Researcher: The target is a bacterial DUF2958 domain-containing protein: MSRLLTEELSRSLPKLRAQERSEDPIVHAIFFFPLSDWKWFVTEGERNGNDVTFFGYVEGFEAELGHFTLSELGGVDIDGFKIERVEDFEPAPLQHCLELHSGRSRTSG

The starting antibody Fv, numbered sequentially along each chain, is: VH: EVQLVESGGGLVQPGGSLRLSCAASGFTFSDYNFHWVRQAPGKGLEWVAATFPEYDINTYADSVKGRFTISADTSKNTAYLQMNSLRAEDTAVYYCARSDLGQIFLFDYWGQGTLVTVSS VL: DIQMTQSPSSLSASVGDRVTITCRASQSIFNYLAWYQQKPGKAPKLLIYSADRLESGVPSRFSGSRSGTDFTLTISSLQPEDFATYYCQQFYNTATFGQGTKVEIK

Structure prediction before any mutation:
Amino acid sequence: MSRLLTEELSRSLPKLRAQERSEDPIVHAIFFFPLSDWKWFVTEGERNGNDVTFFGYVEGFEAELGHFTLSELGGVDIDGFKIERVEDFEPAPLQHCLELHSGRSRTSG
Amino acid sequence: EVQLVESGGGLVQPGGSLRLSCAASGFTFSDYNFHWVRQAPGKGLEWVAATFPEYDINTYADSVKGRFTISADTSKNTAYLQMNSLRAEDTAVYYCARSDLGQIFLFDYWGQGTLVTVSS
Amino acid sequence: DIQMTQSPSSLSASVGDRVTITCRASQSIFNYLAWYQQKPGKAPKLLIYSADRLESGVPSRFSGSRSGTDFTLTISSLQPEDFATYYCQQFYNTATFGQGTKVEIK
Repeated sequence: MSRLLTEELSRSLPKLRAQERSEDPIVHAIFFFPLSDWKWFVTEGERNGNDVTFFGYVEGFEAELGHFTLSELGGVDIDGFKIERVEDFEPAPLQHCLELHSGRSRTSG
Repeated sequence: EVQLVESGGGLVQPGGSLRLSCAASGFTFSDYNFHWVRQAPGKGLEWVAATFPEYDINTYADSVKGRFTISADTSKNTAYLQMNSLRAEDTAVYYCARSDLGQIFLFDYWGQGTLVTVSS
Repeated sequence: DIQMTQSPSSLSASVGDRVTITCRASQSIFNYLAWYQQKPGKAPKLLIYSADRLESGVPSRFSGSRSGTDFTLTISSLQPEDFATYYCQQFYNTATFGQGTKVEIK
């Protein structure tokens, strides 16, 4: 169990390819890095040796589906800033999550 | 054409202060983060500080924490480095570099640099 | 802190030679490694990012590779304009540079 992969998420997260036929897969977690515009909309995950391989939609420099690992994300620590998980997230279709969570922030000026 | 133009370098005594500027043009300033990277004469490269203007966050190398302050003024497309309590080991060419919002420590463009000499 | 150990510190080679420069990270940095070229009196220029991807406008004679925490920059056929110092840099957690490799043509 880790800060990003909670016990609850580990139990509920579909295995890799479980949603490959869906045009709008269910997102089970959103990860983000506070110092960047990167977000990870996690749809699937599976243990791979001593690590976990996730699949989902990666939004940031380029927006696309892809694989990423728990160790890769969990190892980021820049002056105490780490990749975080959106708390109290309710699973929802990817397109809905993009409408609500996509992009950096509201315009303040 | 992308440009980063550093200015404000010069000769200063130990304990003194200096403010560097990095004027940016040819791209949308708010799409990038800005860094200072220095190179002592005949030596390698050392990252010094970063400003993340979108998030109003700044980070520093341990060697300069408490002495240097990085900032950005988006209205002027300019990043700054305020250097206080300067030491001889701060003598270097100071480069301004940018990174995009995704790969925040990958430096895809660098200015020409400005020389800071700290000497009695 | 992530330390980058670069070797050799300098080398001499003739035009047309294959040149190899290595860089080792003190811990896993995955593929978050860049290579820069710096000519005398000039700023560094990004050559390769993500270990093996060429930056736009960089000649195809440059290539990068990774094996675990060991990274390699290769120049397949050295040209006169490749006389420079080369730096590796990790960009996984902040930025840390190798100490540089000076390539002299002769």

Modeller: All structures and outcomes here are computed predictions about the binding interface, not measurements.

Researcher: In the first trial, which way, if any, does light F30→K move predicted binding?

Modeller: Sharply downward. Light F30, in CDR-L1, rests against S71 and E72 on a target helix. With lysine, the complex cannot be placed reliably. A positive charge near E72 looks attractive, but apparently cannot replace the ring.

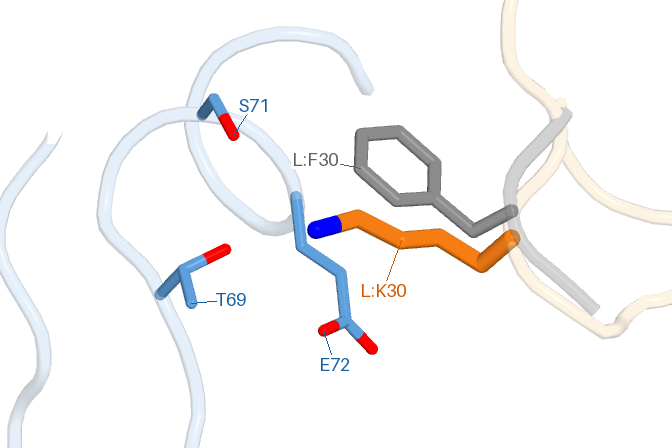
Light F30→K laid onto the earlier pose near target S71 and E72, with the old side chain gray, the new one orange and target residues blue. Only one of the repeated predictions is pictured each time, with dashes for its possible hydrogen bonds; the description keeps to bonds found in a majority of the models.

Researcher: Is light Y92→H predicted to bind worse than the best design so far?

Modeller: Yes, it is worse. In CDR-L3, tyrosine lies against target G75 and V76 and hydrogen-bonds to the backbone of E72 and V76. Histidine leaves the binding arrangement uncertain, perhaps because it is too short to reach those backbone groups.

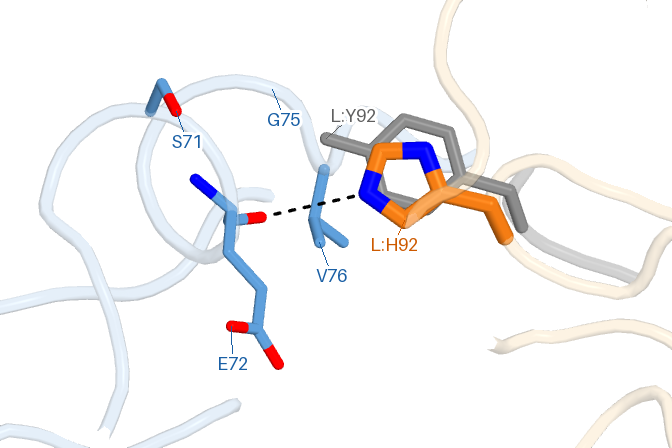
Light Y92→H near target E72, G75 and V76.

Researcher: Imagine a version differing only by light Y32→N. How does its predicted affinity compare?

Modeller: It is roughly unchanged. This CDR-L1 tyrosine touches and hydrogen-bonds to target E72, whereas asparagine makes no lasting contact. Light F30 also loses target S71, and heavy Y55 its bond to the target D37 backbone. These contacts seem dispensable, and the starting design stays.

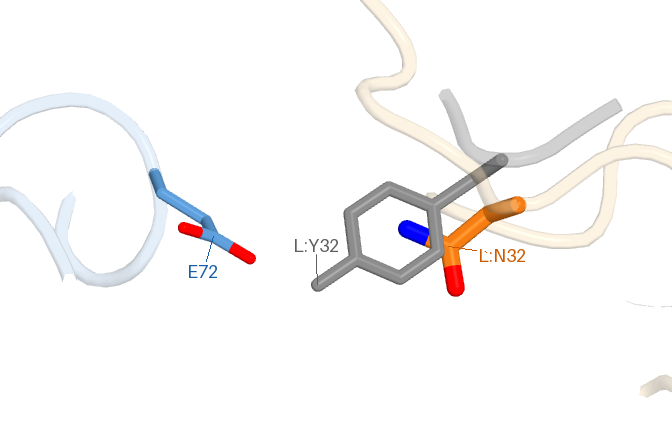
Light Y32→N near target E72.

Researcher: In what direction, if any, does heavy Y55→L move predicted binding?

Modeller: Upward, so we carry it forward. The CDR-H2 tyrosine touches target L35 and S36 and hydrogen-bonds to the backbone of S36 and D37. Leucine gives up those bonds, keeps hydrophobic contact with L35 and reaches R106.

In CDR-H3, heavy L101 gains target R106, heavy G102 a backbone bond to target D37, and heavy Q103 contact with target F61. Heavy I104 loses target I78, and light F30 loses target S71. The smaller side chain may let CDR-H3 settle more favorably.

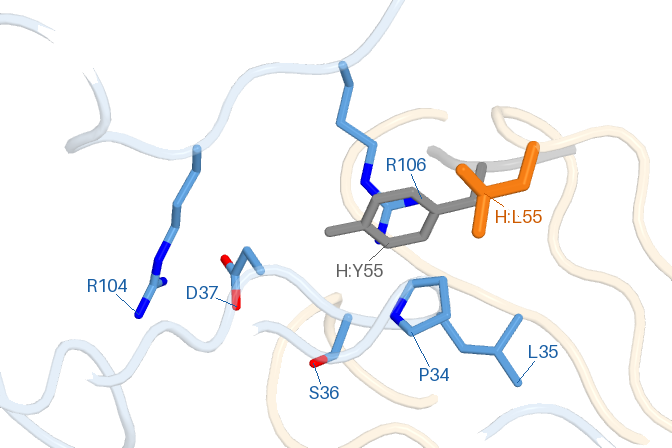
Heavy Y55→L near target L35, S36, D37 and R106.

Researcher: Is heavy E54→K expected to bind worse than the best design so far?

Modeller: No, it is equivalent, and is not kept. This CDR-H2 glutamate forms a salt bridge with target R104 in the starting design, but now only grazes the target's tail, T107 to G109. Lysine finds no regular partner, and heavy L55 and L101 lose target R106. Charge here seems to matter little.

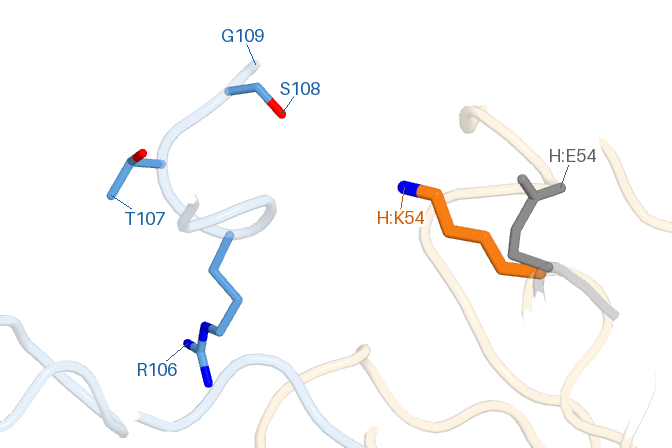
Heavy E54→K near target R106 through G109.

Researcher: Suppose the only difference is heavy G102→Y. How does affinity compare?

Modeller: It is predicted to be much higher, making this the best design so far. Glycine offers only backbone hydrogen bonds, to target D37 and W38. Tyrosine keeps the W38 bond, nestles against D37, W38, G60, F61 and R106, and hydrogen-bonds to the R106 backbone. The ring probably fills vacant space beside the target's aromatic residues, outweighing lost contacts such as those of light Y32 and S50 with target F61.

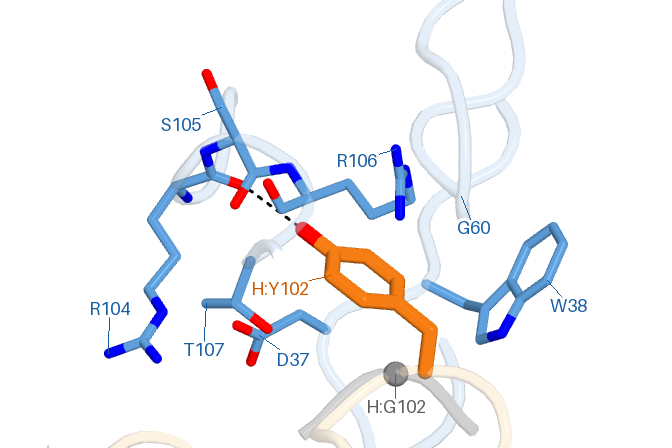
Heavy G102→Y near target D37, W38, G60 and R106.

Researcher: Which way, if any, does heavy L55→Q + light Y92→V shift predicted binding?

Modeller: Far downward, with no dependable model of the complex. Glutamine puts a polar group where leucine meets target L35. Valine removes the ring against target E72, G75 and V76 and the hydroxyl that can bond to their backbone. Either could hurt, and the pair does not separate them.

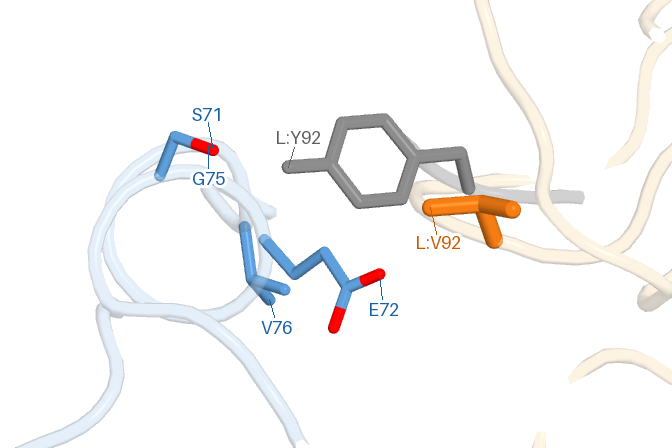
Light Y92→V near target E72, G75 and V76.

Researcher: Is light F30→Y a worse binder in the predictions?

Modeller: Yes, far worse. Phenylalanine sits against target S71 and E72, and adding just a hydroxyl leaves no trustworthy placement. The site may lack room for that group or a partner for it, so being aromatic is evidently not enough.

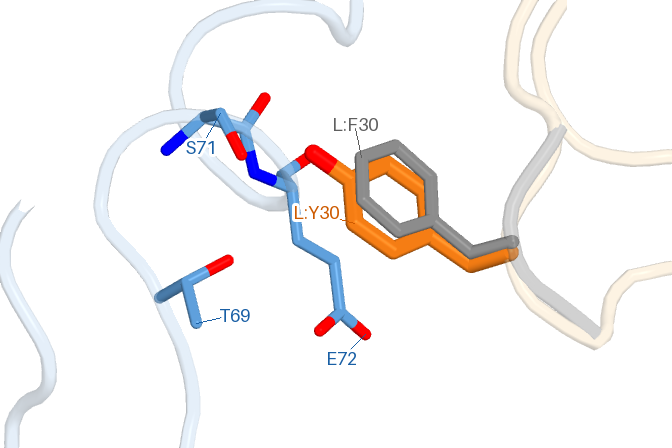
Light F30→Y laid onto the earlier pose near target T69, S71 and E72.

Researcher: Picture the best design so far with heavy Y102→S. How does it compare?

Modeller: Its predicted affinity is lower. Serine keeps the backbone bond to target W38 and hydrogen-bonds to D37, but the ring's broad contact, including G60, F61 and R106, disappears. Light N93 also loses its close fit against target V76 and D77. A small polar group seems a poor substitute for filling this space.

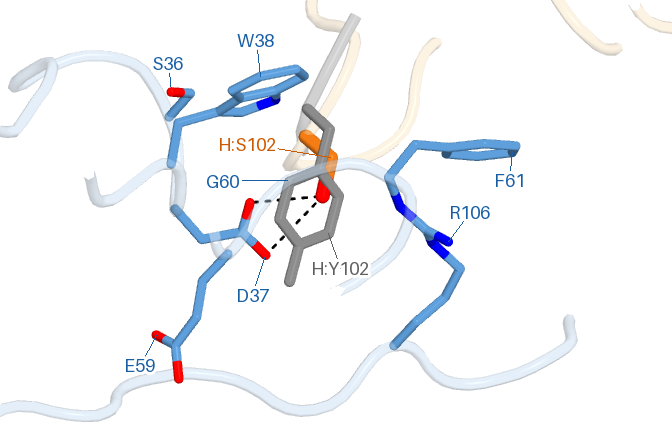
Heavy Y102→S near target D37, W38, G60 and F61.

Researcher: In what direction does light Y32→R + light Y49→H move predicted binding, if at all?

Modeller: It stays put, and neither is kept. Arginine still touches target E72, trading tyrosine's hydrogen bond for a salt bridge. At framework position 49, tyrosine has no consistent contact and histidine only brushes target F61. The charge pair brings no evident net gain, perhaps because it competes with water.

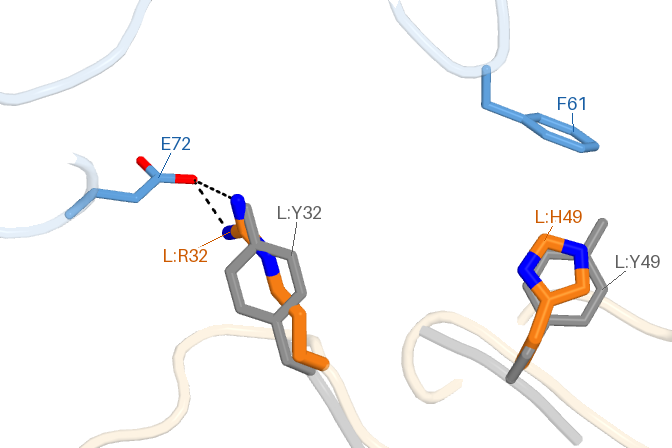
Light Y32→R + light Y49→H near target F61 and E72.

Researcher: Is light F30→I expected to bind worse than the best design so far?

Modeller: Yes, much worse. Isoleucine keeps target E72 but loses S71. Light Y32 and Y92 also lose contacts with E72, and a new salt bridge from light R53 to target E62 does not compensate. Losing S71 or the light Y32 contacts is tolerated in other trials, so they hardly explain the drop alone. Phenylalanine's flat shape may support this whole patch.

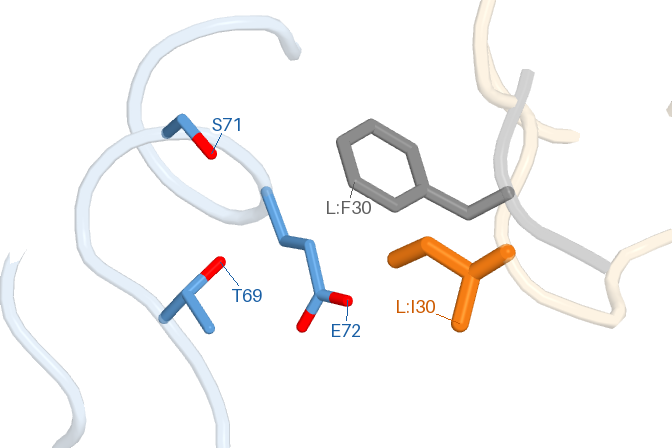
Light F30→I near target S71 and E72.

Researcher: Imagine heavy Y102→V + light F30→V. How does that affinity compare?

Modeller: It is predicted to be far lower, and the binder shifts on the target. Heavy V102 retains only target W38 and G60, without the hydrogen bonds, and light V30 retains only target E72. Heavy L101 loses its fit against target D37, and light Y32 lets go of E72. Losing either ring could contribute.

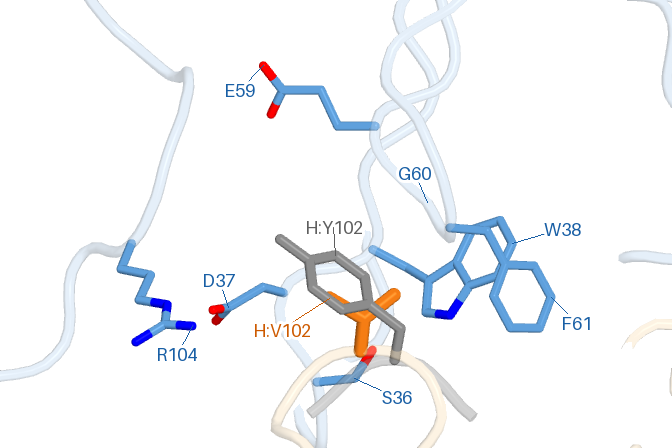
Heavy Y102→V near target D37, W38, G60 and F61.

Researcher: Which way, if any, does heavy Y32→F move predicted binding?

Modeller: Neither way, so tyrosine stays. In CDR-H1, it only skims target S108 and G109, and phenylalanine makes no persistent contact. The hydroxyl appears to do little at this edge of the interface.

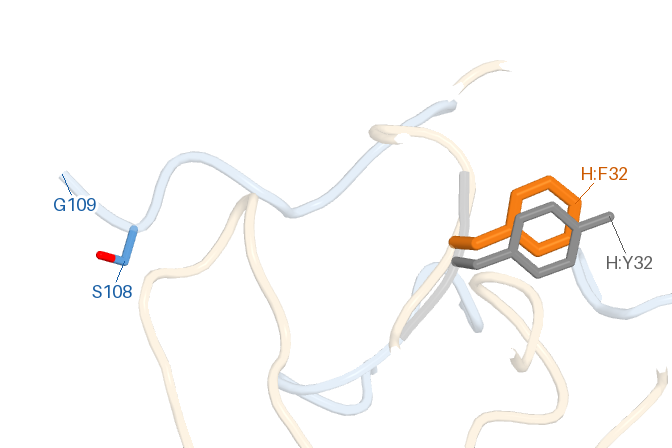
Heavy Y32→F near target S108 and G109.

Researcher: Is heavy F52→W + light Y49→K predicted to bind worse?

Modeller: Yes, far worse, and no credible arrangement emerges. Heavy F52, in CDR-H2, leans on target L35, where tryptophan may be too bulky. Light Y49 has no stable target contact, but lysine could disturb its surroundings. Neither mutation can be singled out.

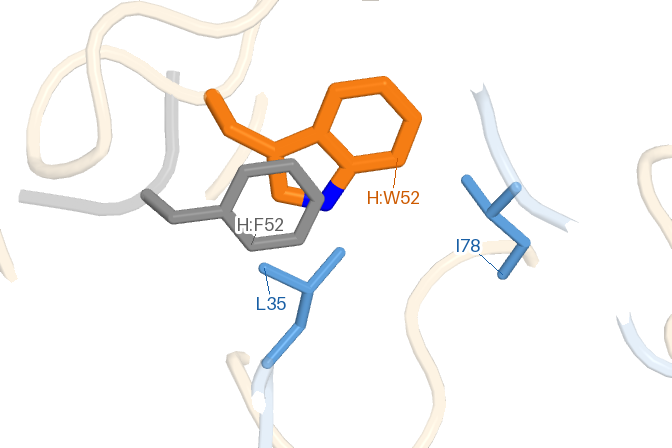
Heavy F52→W near target L35 and I78.

Researcher: Consider heavy I57→V + heavy Q103→F. How does expected affinity compare?

Modeller: It is higher, and both are carried forward. In CDR-H2, valine keeps isoleucine's contacts with target L35 and F81. In CDR-H3, glutamine only grazes target W38 and F61, while phenylalanine sits firmly against both. Added aromatic contact is a plausible reason, though neither mutation is tried alone.

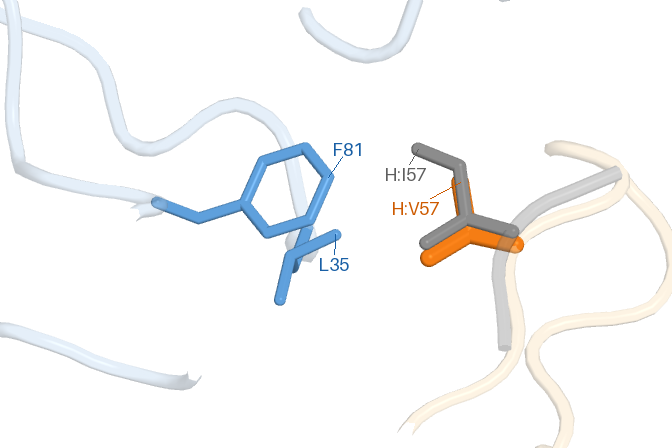
Heavy I57→V near target L35 and F81.

Researcher: Does light T94→G move predicted binding up, down or neither?

Modeller: Neither, so threonine remains. It touches target I78 from CDR-L3, and glycine leaves only a faint contact. Light Y92 also loses its close fit against target E72. The threonine side chain seems to contribute little.

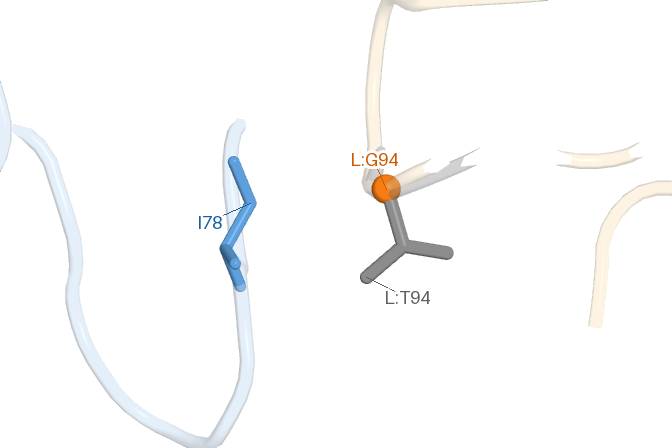
Light T94→G near target I78.

Researcher: Is heavy L101→Y + light F30→Y expected to bind worse than the best design so far?

Modeller: Yes, far worse, with no reliable placement. Heavy L101 lies against target D37 and shares a backbone hydrogen bond with it, while light F30 meets target S71 and E72. Light F30→Y alone is already very damaging in the predictions, so this says little about tyrosine at heavy 101.

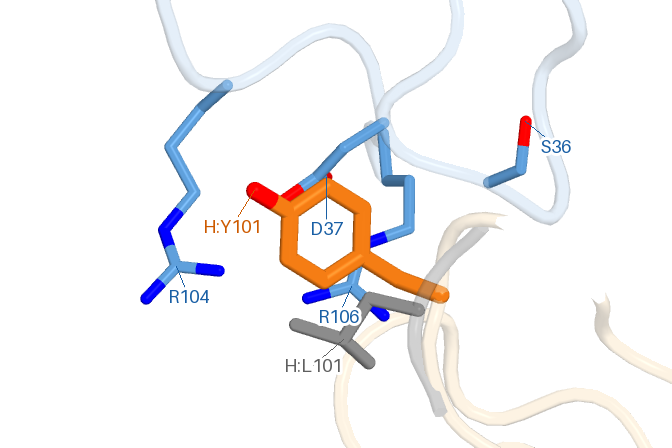
Heavy L101→Y laid onto the earlier pose near target S36, D37 and R106.

Researcher: Which design is best overall?

Modeller: The one with heavy Y55→L + I57→V + G102→Y + Q103→F. It has a confidently modelled interface and is predicted to bind far better than the start: VH: EVQLVESGGGLVQPGGSLRLSCAASGFTFSDYNFHWVRQAPGKGLEWVAATFPELDVNTYADSVKGRFTISADTSKNTAYLQMNSLRAEDTAVYYCARSDLYFIFLFDYWGQGTLVTVSS VL: DIQMTQSPSSLSASVGDRVTITCRASQSIFNYLAWYQQKPGKAPKLLIYSADRLESGVPSRFSGSRSGTDFTLTISSLQPEDFATYYCQQFYNTATFGQGTKVEIK

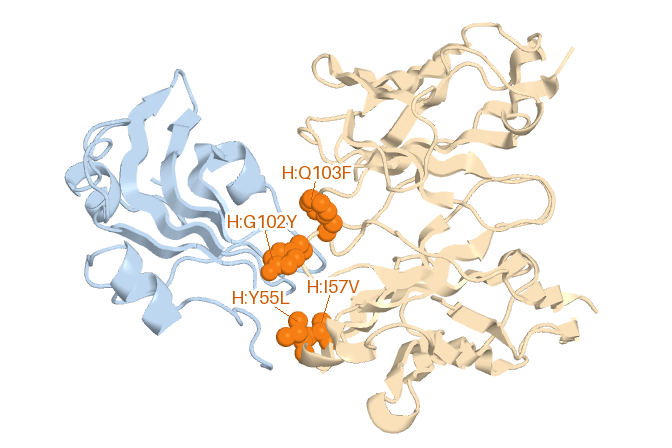
The final complex, with the target pale blue, the binder pale orange and side chains that differ from the start as orange spheres.

Researcher: What does this target want from a binder?

Modeller: The predictions favor a large aromatic side chain at heavy 102, where tyrosine covers target D37, W38, G60 and F61, and perhaps another at heavy 103. Around target L35 they favor hydrophobic residues, with leucine preferred to tyrosine at heavy 55. Heavy F52, V57 and I104 complete that patch, and heavy F105 meets target I78.

On the light chain, they favor phenylalanine at 30, against target S71 and E72, and tyrosine at 92, bonding to the target backbone from S71 to V76. Light N93 adds bonds to the backbone of target G75 and D77, though it is never varied.

Heavy 32 and 54 and light 32 and 94 tolerate the mutations tried. The predictions argue against replacing light F30, even with tyrosine, against shrinking light Y92 or heavy Y102, and against relying on a new salt bridge to improve binding.